Engineer: The target is a FlgD/Vpr Ig-like domain-containing protein from Poribacteria bacterium.

Target sequence: MWDYRSVDEPSSVESRGKKLVTLGQIKRTQLFQNYPNPFNPETWIPYRLADASDVQITIYDARGTVVRQLDLGHQRAGAYQTRGRAAHWDGTNETGEKVSSGVYFYQLQADNVSLLRKMVILQ

Starting nanobody, numbered sequentially: QVQLQESGGGLVQAGGSLRLSCKASGIDKDWVALTWYRQAPGKERELVALIFIDGSTFTVDSVKGRFTISRDNVQNTVYLEMNNLKPEDTAVYYCNAFDARNLEEYWGQGTQVTVSS

Folding the sequences together gives this model.
């Protein structure tokens, strides 16, 4: 008996009838540009996970200081890109104070995968 | 006035090495974070390596162990040492500076790196 799944489909494939089709083809963990960017006061950080992972996002200022750490916990493989699923940052540091306008860097750590991108806050 | 000028790009065979330089004039090293980006045809510009103002560095996983970012504060030059180059490293490489004091961002014009198989 073959397991249902669809891989490498260019678009979503819905399951009809007796077969279950896997819609995703996430081959590697990816970190995407935050939206909005630039932002004031908040932004969403979209990503995809190739494997179930413990996920953390660390936000650094230009000096290299950690300004905020978002512990997202254990997450299944999948896409985390819509506002209900993406990571969220309200532009505040660990004590709830608004950070200065400027460039910040956000690092995704998903188990042993580490990715980093730049964002711009205007507040 | 801040100016960034990249150099050191070119055509290289897979497995080869290049060192990119970015001469930065008019910056204050105590207030500037420096970044190398690259853009392959048909793709968005992506961060490759970064020196924070405190001097600590970050290199993305796809080039970790092969690329090293460094800075010479006497020469006002940031380097990207690229070893074991692969065809997927083919891109225009851009130097970027962010000045945290005046909140200004500056870009170089880019230098082409082409890695043939």
């Amino acid at each position: 008996m073959w397991d249902y799944r669809s891989v490498d489909e260019p678009s979503s494939v819905e399951s009809r009838g007796k077969k279950l089709v896997t819609l995703g083809q996430i081959k590697r963990t990816q970190l995407f540009q935050n939206y909005p960017n630039p932002f004031n006061p908040e932004t969403w950080i979209p990503y995809r996970l190739a494997d179930a992972s413990d996920v953390q996002i660390t936000i650094y200022d230009a000096r290299g200081t950690v300004v905020r750490q978002l512990d997202l916990g254990h997450q299944r493989a999948g896409a985390y890109q819509t506002r209900g699923r993406a990571a969220h940052w309200d532009g505040t540091n660990e004590t709830g104070e608004k950070v200065s306008s400027g460039v910040y860097f956000y690092q995704l750590q998903a188990d042993n995968v580490s990715l980093l991108r730049k964002m711009v806050i205007l507040q | 006035q801040v100016q960034l000028q990249e150099s050191g790009g070119g055509l290289v065979q897979a497995g080869g090495s290049l060192r990119l330089s970015c001469k930065a004039s008019g910056i204050d090293k105590d207030w500037v974070a420096l970044t190398w980006y690259r853009q392959a045809p048909g793709k968005e510009r992506e961060l490759v390596a970064l020196i924070f103002i405190d001097g600590s560095t970050f290199t993305v996983d796809s080039v970790k162990g092969r690329f090293t970012i460094s800075r010479d504060n006497v020469q006002n030059t940031v380097y990207l040492e690229m070893n074991n180059l692969k065809p997927e490293d083919t891109a225009v490489y851009y130097c970027n500076a962010f000045d945290a004091r005046n909140l200004e961002e500056y870009w170089g014009q880019g230098t082409q790196v082409t890695v043939s198989s």

Analyst: All structures and binding effects discussed here are computed predictions, not measurements.

Engineer: What happens with F52Y+I53V+D54N in the binder's CDR2?

Analyst: Phe52 rests against target Tyr60, Arg63, Gly64 and Phe105. Ile53 and Asp54 form backbone hydrogen bonds with target Ala62 and Arg63, respectively, and pack against that loop. Predicted affinity decreases sharply, and no reliable binding pose emerges. With three simultaneous mutations, none can be singled out.

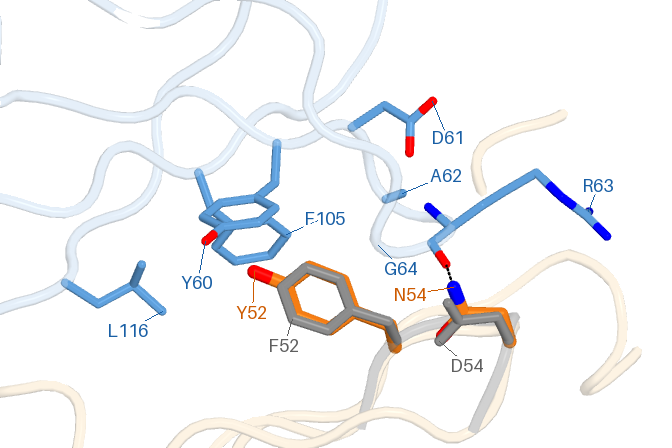
F52Y and D54N near target Tyr60, Arg63 and Phe105, with old side chains gray, new ones orange and target residues blue. The close-ups each come from a single predicted structure, whose polar contacts are dashed; the text follows the consensus of the predictions, so the two can differ.

Engineer: What about L50F+F58L?

Analyst: Also in CDR2, Leu50 touches target Phe105, while Phe58 lies against target Gln107 and Leu116. The pair is predicted to be severely damaging, leaving the binder's placement uncertain. A ring at 50 might crowd the target's own ring, but that mutation isn't isolated.

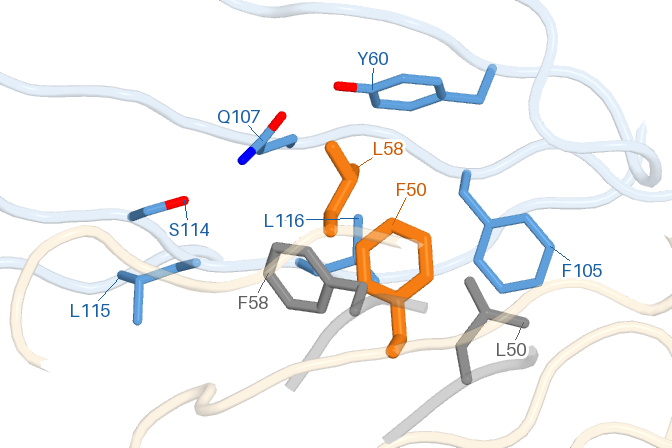
L50F and F58L beside target Phe105, Gln107 and Leu116.

Engineer: And F52M+I53T?

Analyst: These replace the ring lying between target Tyr60 and Phe105 and the isoleucine covering target Ala62 and Arg63. Predicted affinity drops steeply, with no dependable pose. Methionine is flexible and threonine is smaller and polar, so either could loosen the packing.

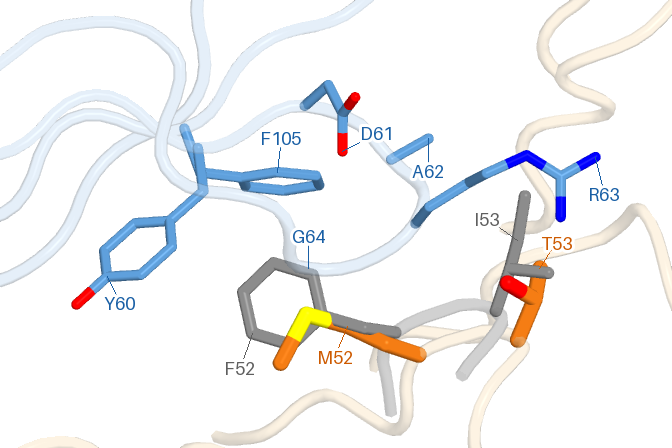
F52M+I53T overlaid on the baseline pose, near target Tyr60, Ala62, Arg63 and Phe105.

Engineer: How does F52I do alone?

Analyst: It removes the same ring from the target's aromatic residues and adjoining loop. That is predicted to be highly damaging, and the complex no longer takes a clear shape. Hydrophobicity alone seems insufficient: branched isoleucine probably can't reproduce a broad, flat contact.

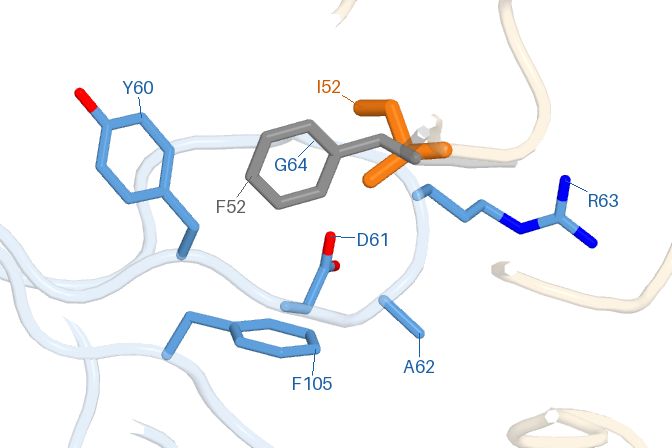
F52I superimposed on the baseline pose, with target Tyr60, Gly64 and Phe105.

Engineer: Then I53L?

Analyst: Ile53 packs against target Ala62 and Arg63, its backbone bonded to Ala62. Leucine brings a large decrease in predicted affinity and no trustworthy pose. The two are isomers, so shape may matter here, though the contacts don't explain so large an effect.

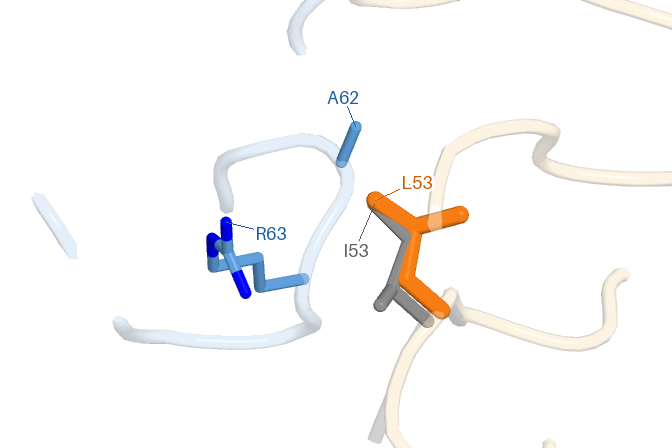
I53L next to target Ala62 and Arg63.

Engineer: What does W31F+L50W do?

Analyst: Trp31, in CDR1, only grazes target Arg63, and Leu50 meets target Phe105. The design is predicted to be very damaging, with no settled arrangement. Both designs with an aromatic residue at 50 fare badly, suggesting limited room, although each carries another mutation.

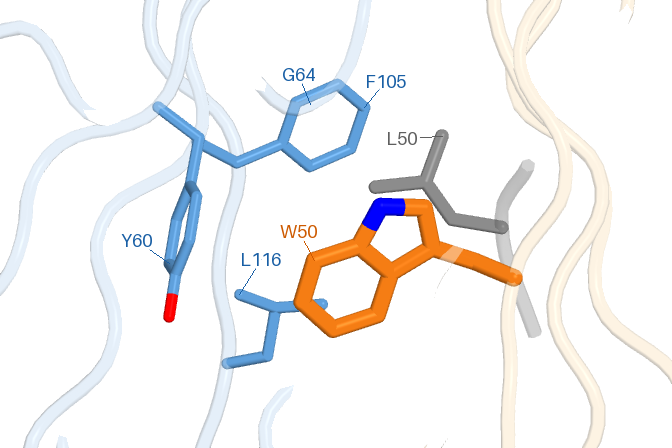
L50W among target Tyr60, Gly64, Phe105 and Leu116.

Engineer: How about D30N?

Analyst: Asp30, also in CDR1, has little contact with target Arg63. The mutation is predicted to be tolerated, with about the same affinity. Asn30 makes a backbone hydrogen bond to Arg63, and binder Asp61 reaches target Val113, but these apparently add little. The starting design remains the baseline.

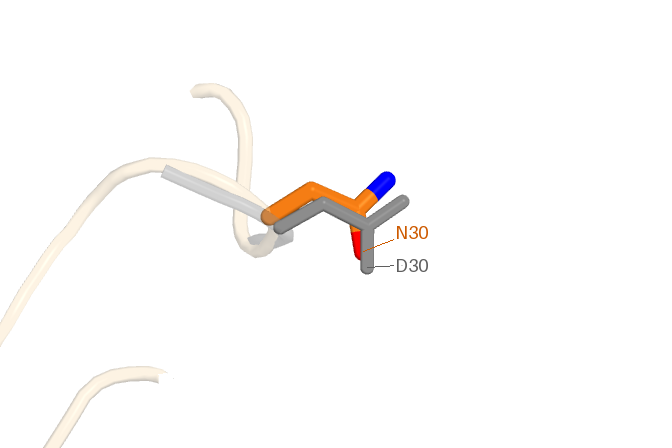
D30N, with no target residue near enough to be drawn.

Engineer: What follows from F52P?

Analyst: This swaps the ring contacting target Tyr60, Arg63, Gly64 and Phe105 for proline. Predicted affinity decreases greatly, and the binder finds no convincing position. Proline constrains the backbone and, like isoleucine, lacks the aromatic face this site seems to need.

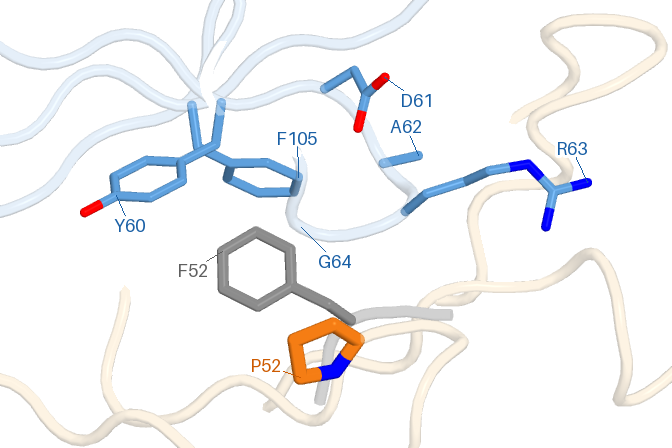
F52P placed on the baseline pose, alongside target Tyr60, Arg63 and Phe105.

Engineer: And D54N by itself?

Analyst: Asp54 packs against target Arg63, and their backbones share a hydrogen bond. Predicted affinity increases, making this the baseline. Asn54 keeps both interactions and adds a hydrogen bond to the Arg63 backbone. Its amide can donate to a carbonyl, which charged aspartate cannot, and that probably explains the gain. It also points to F52Y or I53V as the trouble in the first design.

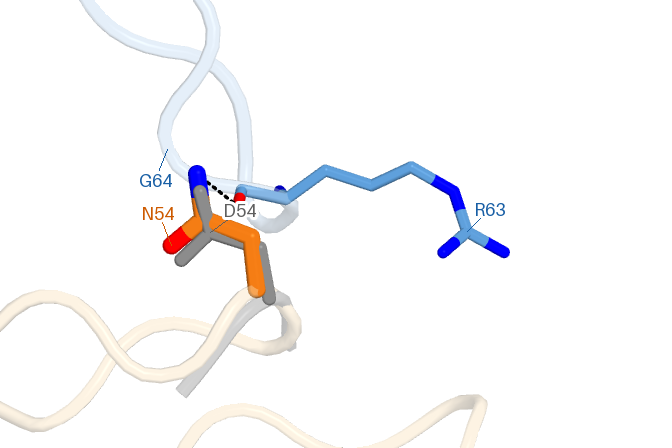
D54N beside target Arg63 and Gly64.

Engineer: With Asn54 in place, what about I53P+S56K?

Analyst: Ile53 holds target Ala62 and Arg63, while Ser56 in CDR2 just brushes target Gly64. Together the mutations are predicted to be damaging. Pro53 still touches Arg63 but loses Ala62, including the backbone bond, plausibly because proline has no amide hydrogen. Lys56 reaches target Tyr60, and binder Asn54 and Phe58 gain contacts. However, binder Leu47 leaves target Phe105, and binder Phe98 leaves target Gly102.

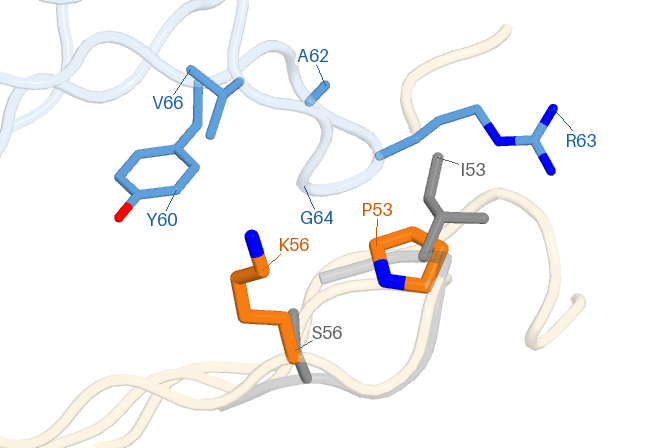
I53P+S56K with target Tyr60, Ala62, Arg63 and Gly64.

Engineer: How does D30Y+F52L fare?

Analyst: Asp30 sits at the edge of target Arg63, and Phe52 spans target Tyr60, Phe105 and the loop. There is a steep fall in predicted affinity, with no credible pose. Losing the ring at 52 is the likelier cause, given the other replacements there, but Tyr30 could contribute.

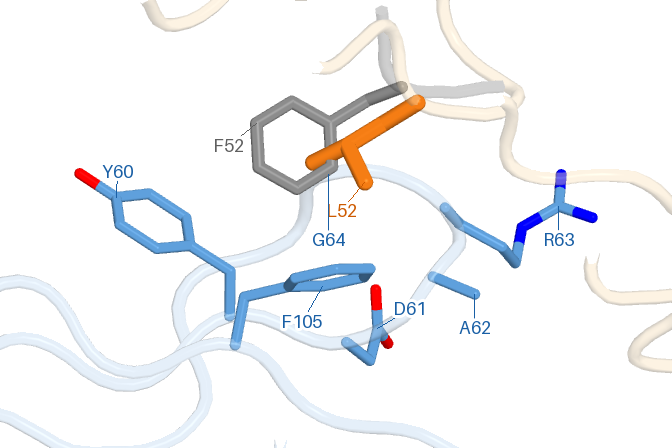
F52L near target Tyr60, Arg63, Gly64 and Phe105.

Engineer: What about I53G+E105M?

Analyst: Ile53 covers target Ala62 and Arg63, and Glu105 in CDR3 forms a salt bridge with target Lys118. The combination is predicted to be severely damaging, and the pose is unresolved. Glycine removes a packing side chain and methionine removes a complementary charge, so either could be responsible.

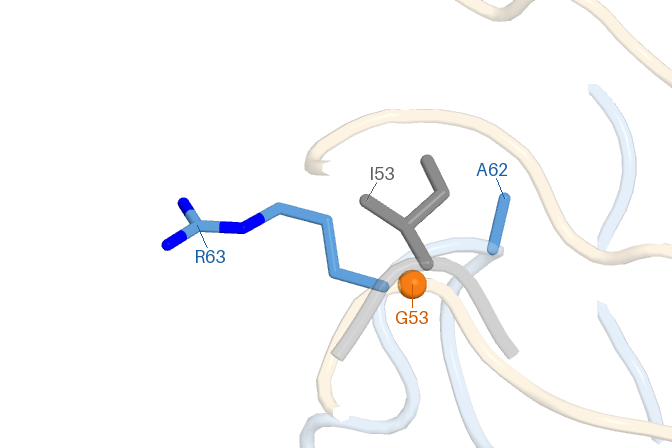
I53G by target Ala62 and Arg63.

Engineer: And S56T?

Analyst: Ser56 scarcely meets target Gly64. With threonine, predicted affinity decreases. Thr56 makes just as little contact, while binder Leu47 loses target Phe105. The extra methyl may shift the binder, but the local contacts offer no clear explanation.

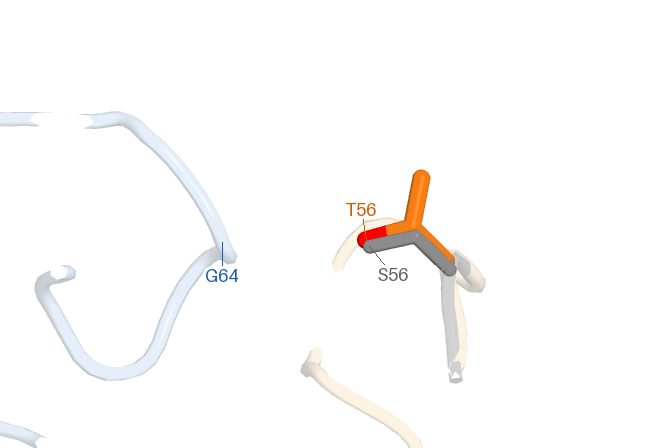
S56T next to target Gly64.

Engineer: What does F98W do in CDR3?

Analyst: Phe98 lies against target Ala62, Gly102 and Val103. Tryptophan is predicted to be strongly damaging, and of those partners it retains only Val103. Binder Ala33 gains target Phe105 and binder Phe58 gains target Ser114, but binder Tyr37 loses its hydrogen bond to target Lys118, and binder Leu47 loses Phe105. The larger ring probably pushes the surfaces out of alignment.

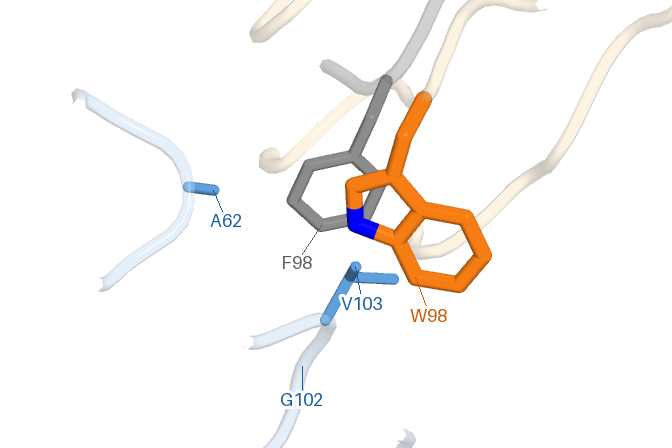
F98W with target Ala62, Gly102 and Val103.

Engineer: How about D30Y+L50S+F58G?

Analyst: Asp30 skims target Arg63, Leu50 touches target Phe105, and Phe58 covers target Gln107, Leu115 and Leu116. Predicted affinity falls a long way, with no well-defined complex. Serine and glycine likely leave hydrophobic target surface uncovered, though the individual effects can't be separated.

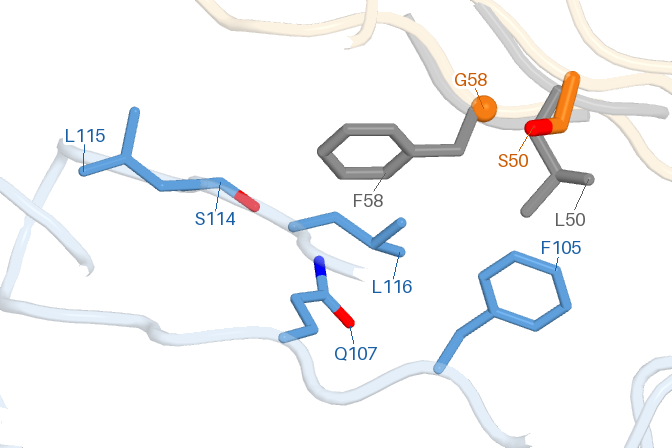
L50S and F58G overlaid on the baseline pose, near target Phe105, Gln107, Leu115 and Leu116.

Engineer: And F58L+L103M?

Analyst: Phe58 sits on target Gln107, Leu115 and Leu116, while Leu103 in CDR3 makes only glancing contact with target Ser101 and Gly102. Predicted affinity increases substantially, and this becomes the baseline, with Asn54 retained.

Leu58 packs against target Tyr60 and Leu116, and Met103 settles onto target Ser101 and Gly102. In the binder's framework, Val60 now meets target Leu115 and Leu116, and Asp61 gains a bond between its backbone and that of target Ser114. Binder Phe98 loses target Gly102. The smaller leucine may let the framework approach while methionine reaches farther, but neither earns the credit alone. The result also casts suspicion on L50F in the earlier pairing with F58L.

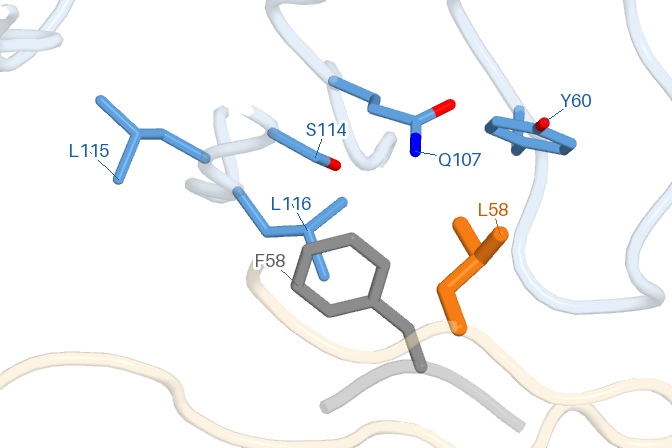
F58L among target Tyr60, Gln107, Leu115 and Leu116.

Engineer: What happens with W31E+A33V+F98V?

Analyst: In CDR1, Trp31 and Ala33 only graze target Arg63 and Ala62, respectively, while Phe98 rests on target Val103. The set is predicted to be advantageous and becomes the baseline. Glu31 forms a salt bridge with target Arg63, Val33 packs against target Ala62 and Phe105, and Val98 contacts target Val103 and Lys118. Binder Tyr37 loses its hydrogen bond to Lys118. Charge pairing and compact hydrophobic packing plausibly outweigh that loss, although the contributions aren't isolated.

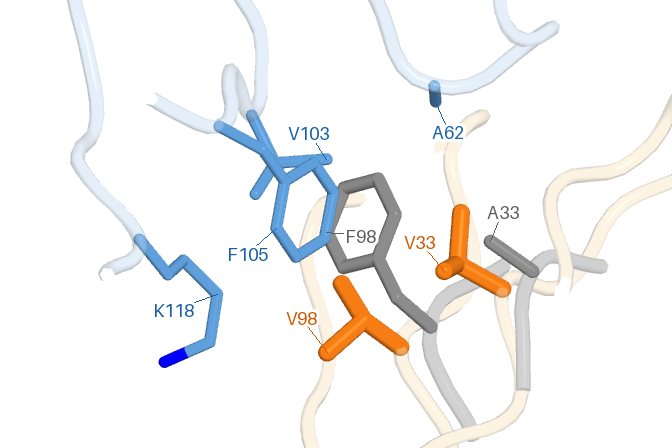
A33V and F98V with target Ala62, Val103, Phe105 and Lys118.

Engineer: Which design is best overall?

Analyst: That one, carrying W31E+A33V+D54N+F58L+F98V+L103M. Its predicted affinity is far above the start's, and its interface is modelled with confidence.

Final nanobody: QVQLQESGGGLVQAGGSLRLSCKASGIDKDEVVLTWYRQAPGKERELVALIFINGSTLTVDSVKGRFTISRDNVQNTVYLEMNNLKPEDTAVYYCNAVDARNMEEYWGQGTQVTVSS

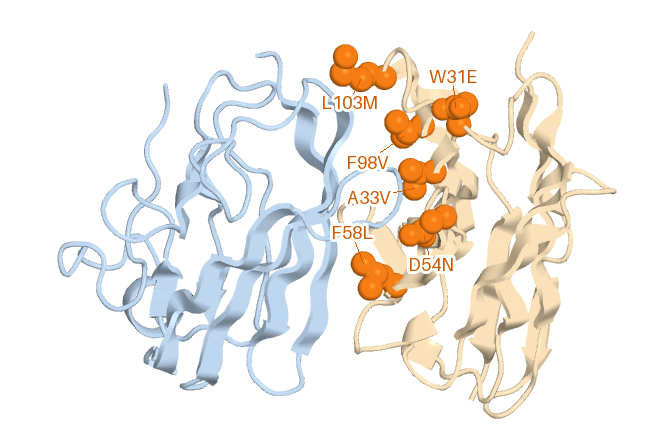
The final complex, with the target pale blue, the binder pale orange and side chains differing from the start as orange spheres.

Engineer: So what does this target want from a binder?

Analyst: The predictions favor a closely fitted CDR2. Binder Phe52 lies against target Tyr60, Phe105 and the loop from Ala62 to Gly64. Binder Ile53 and Asn54 bond to that loop's backbone, with the amide at 54 supplying an extra hydrogen bond.

Around this, they favor moderately sized hydrophobic side chains: binder Val33 and Leu50 on target Phe105, binder Leu47, Leu58 and Val60 on target Leu116, binder Val98 on target Val103, and binder Met103 on target Gly102 and Leu122. Binder Glu31, Glu44 and Glu105 pair with target Arg63, Arg117 and Lys118, respectively, while binder Asp61 bonds to target Ser114.

They disfavor replacing binder Phe52 or Ile53, even conservatively, along with tryptophan at 98 and threonine at 56. Aromatic residues at 50 and stripping away the side chains at 50 and 58 also look unfavorable, though that evidence comes only from combined mutations.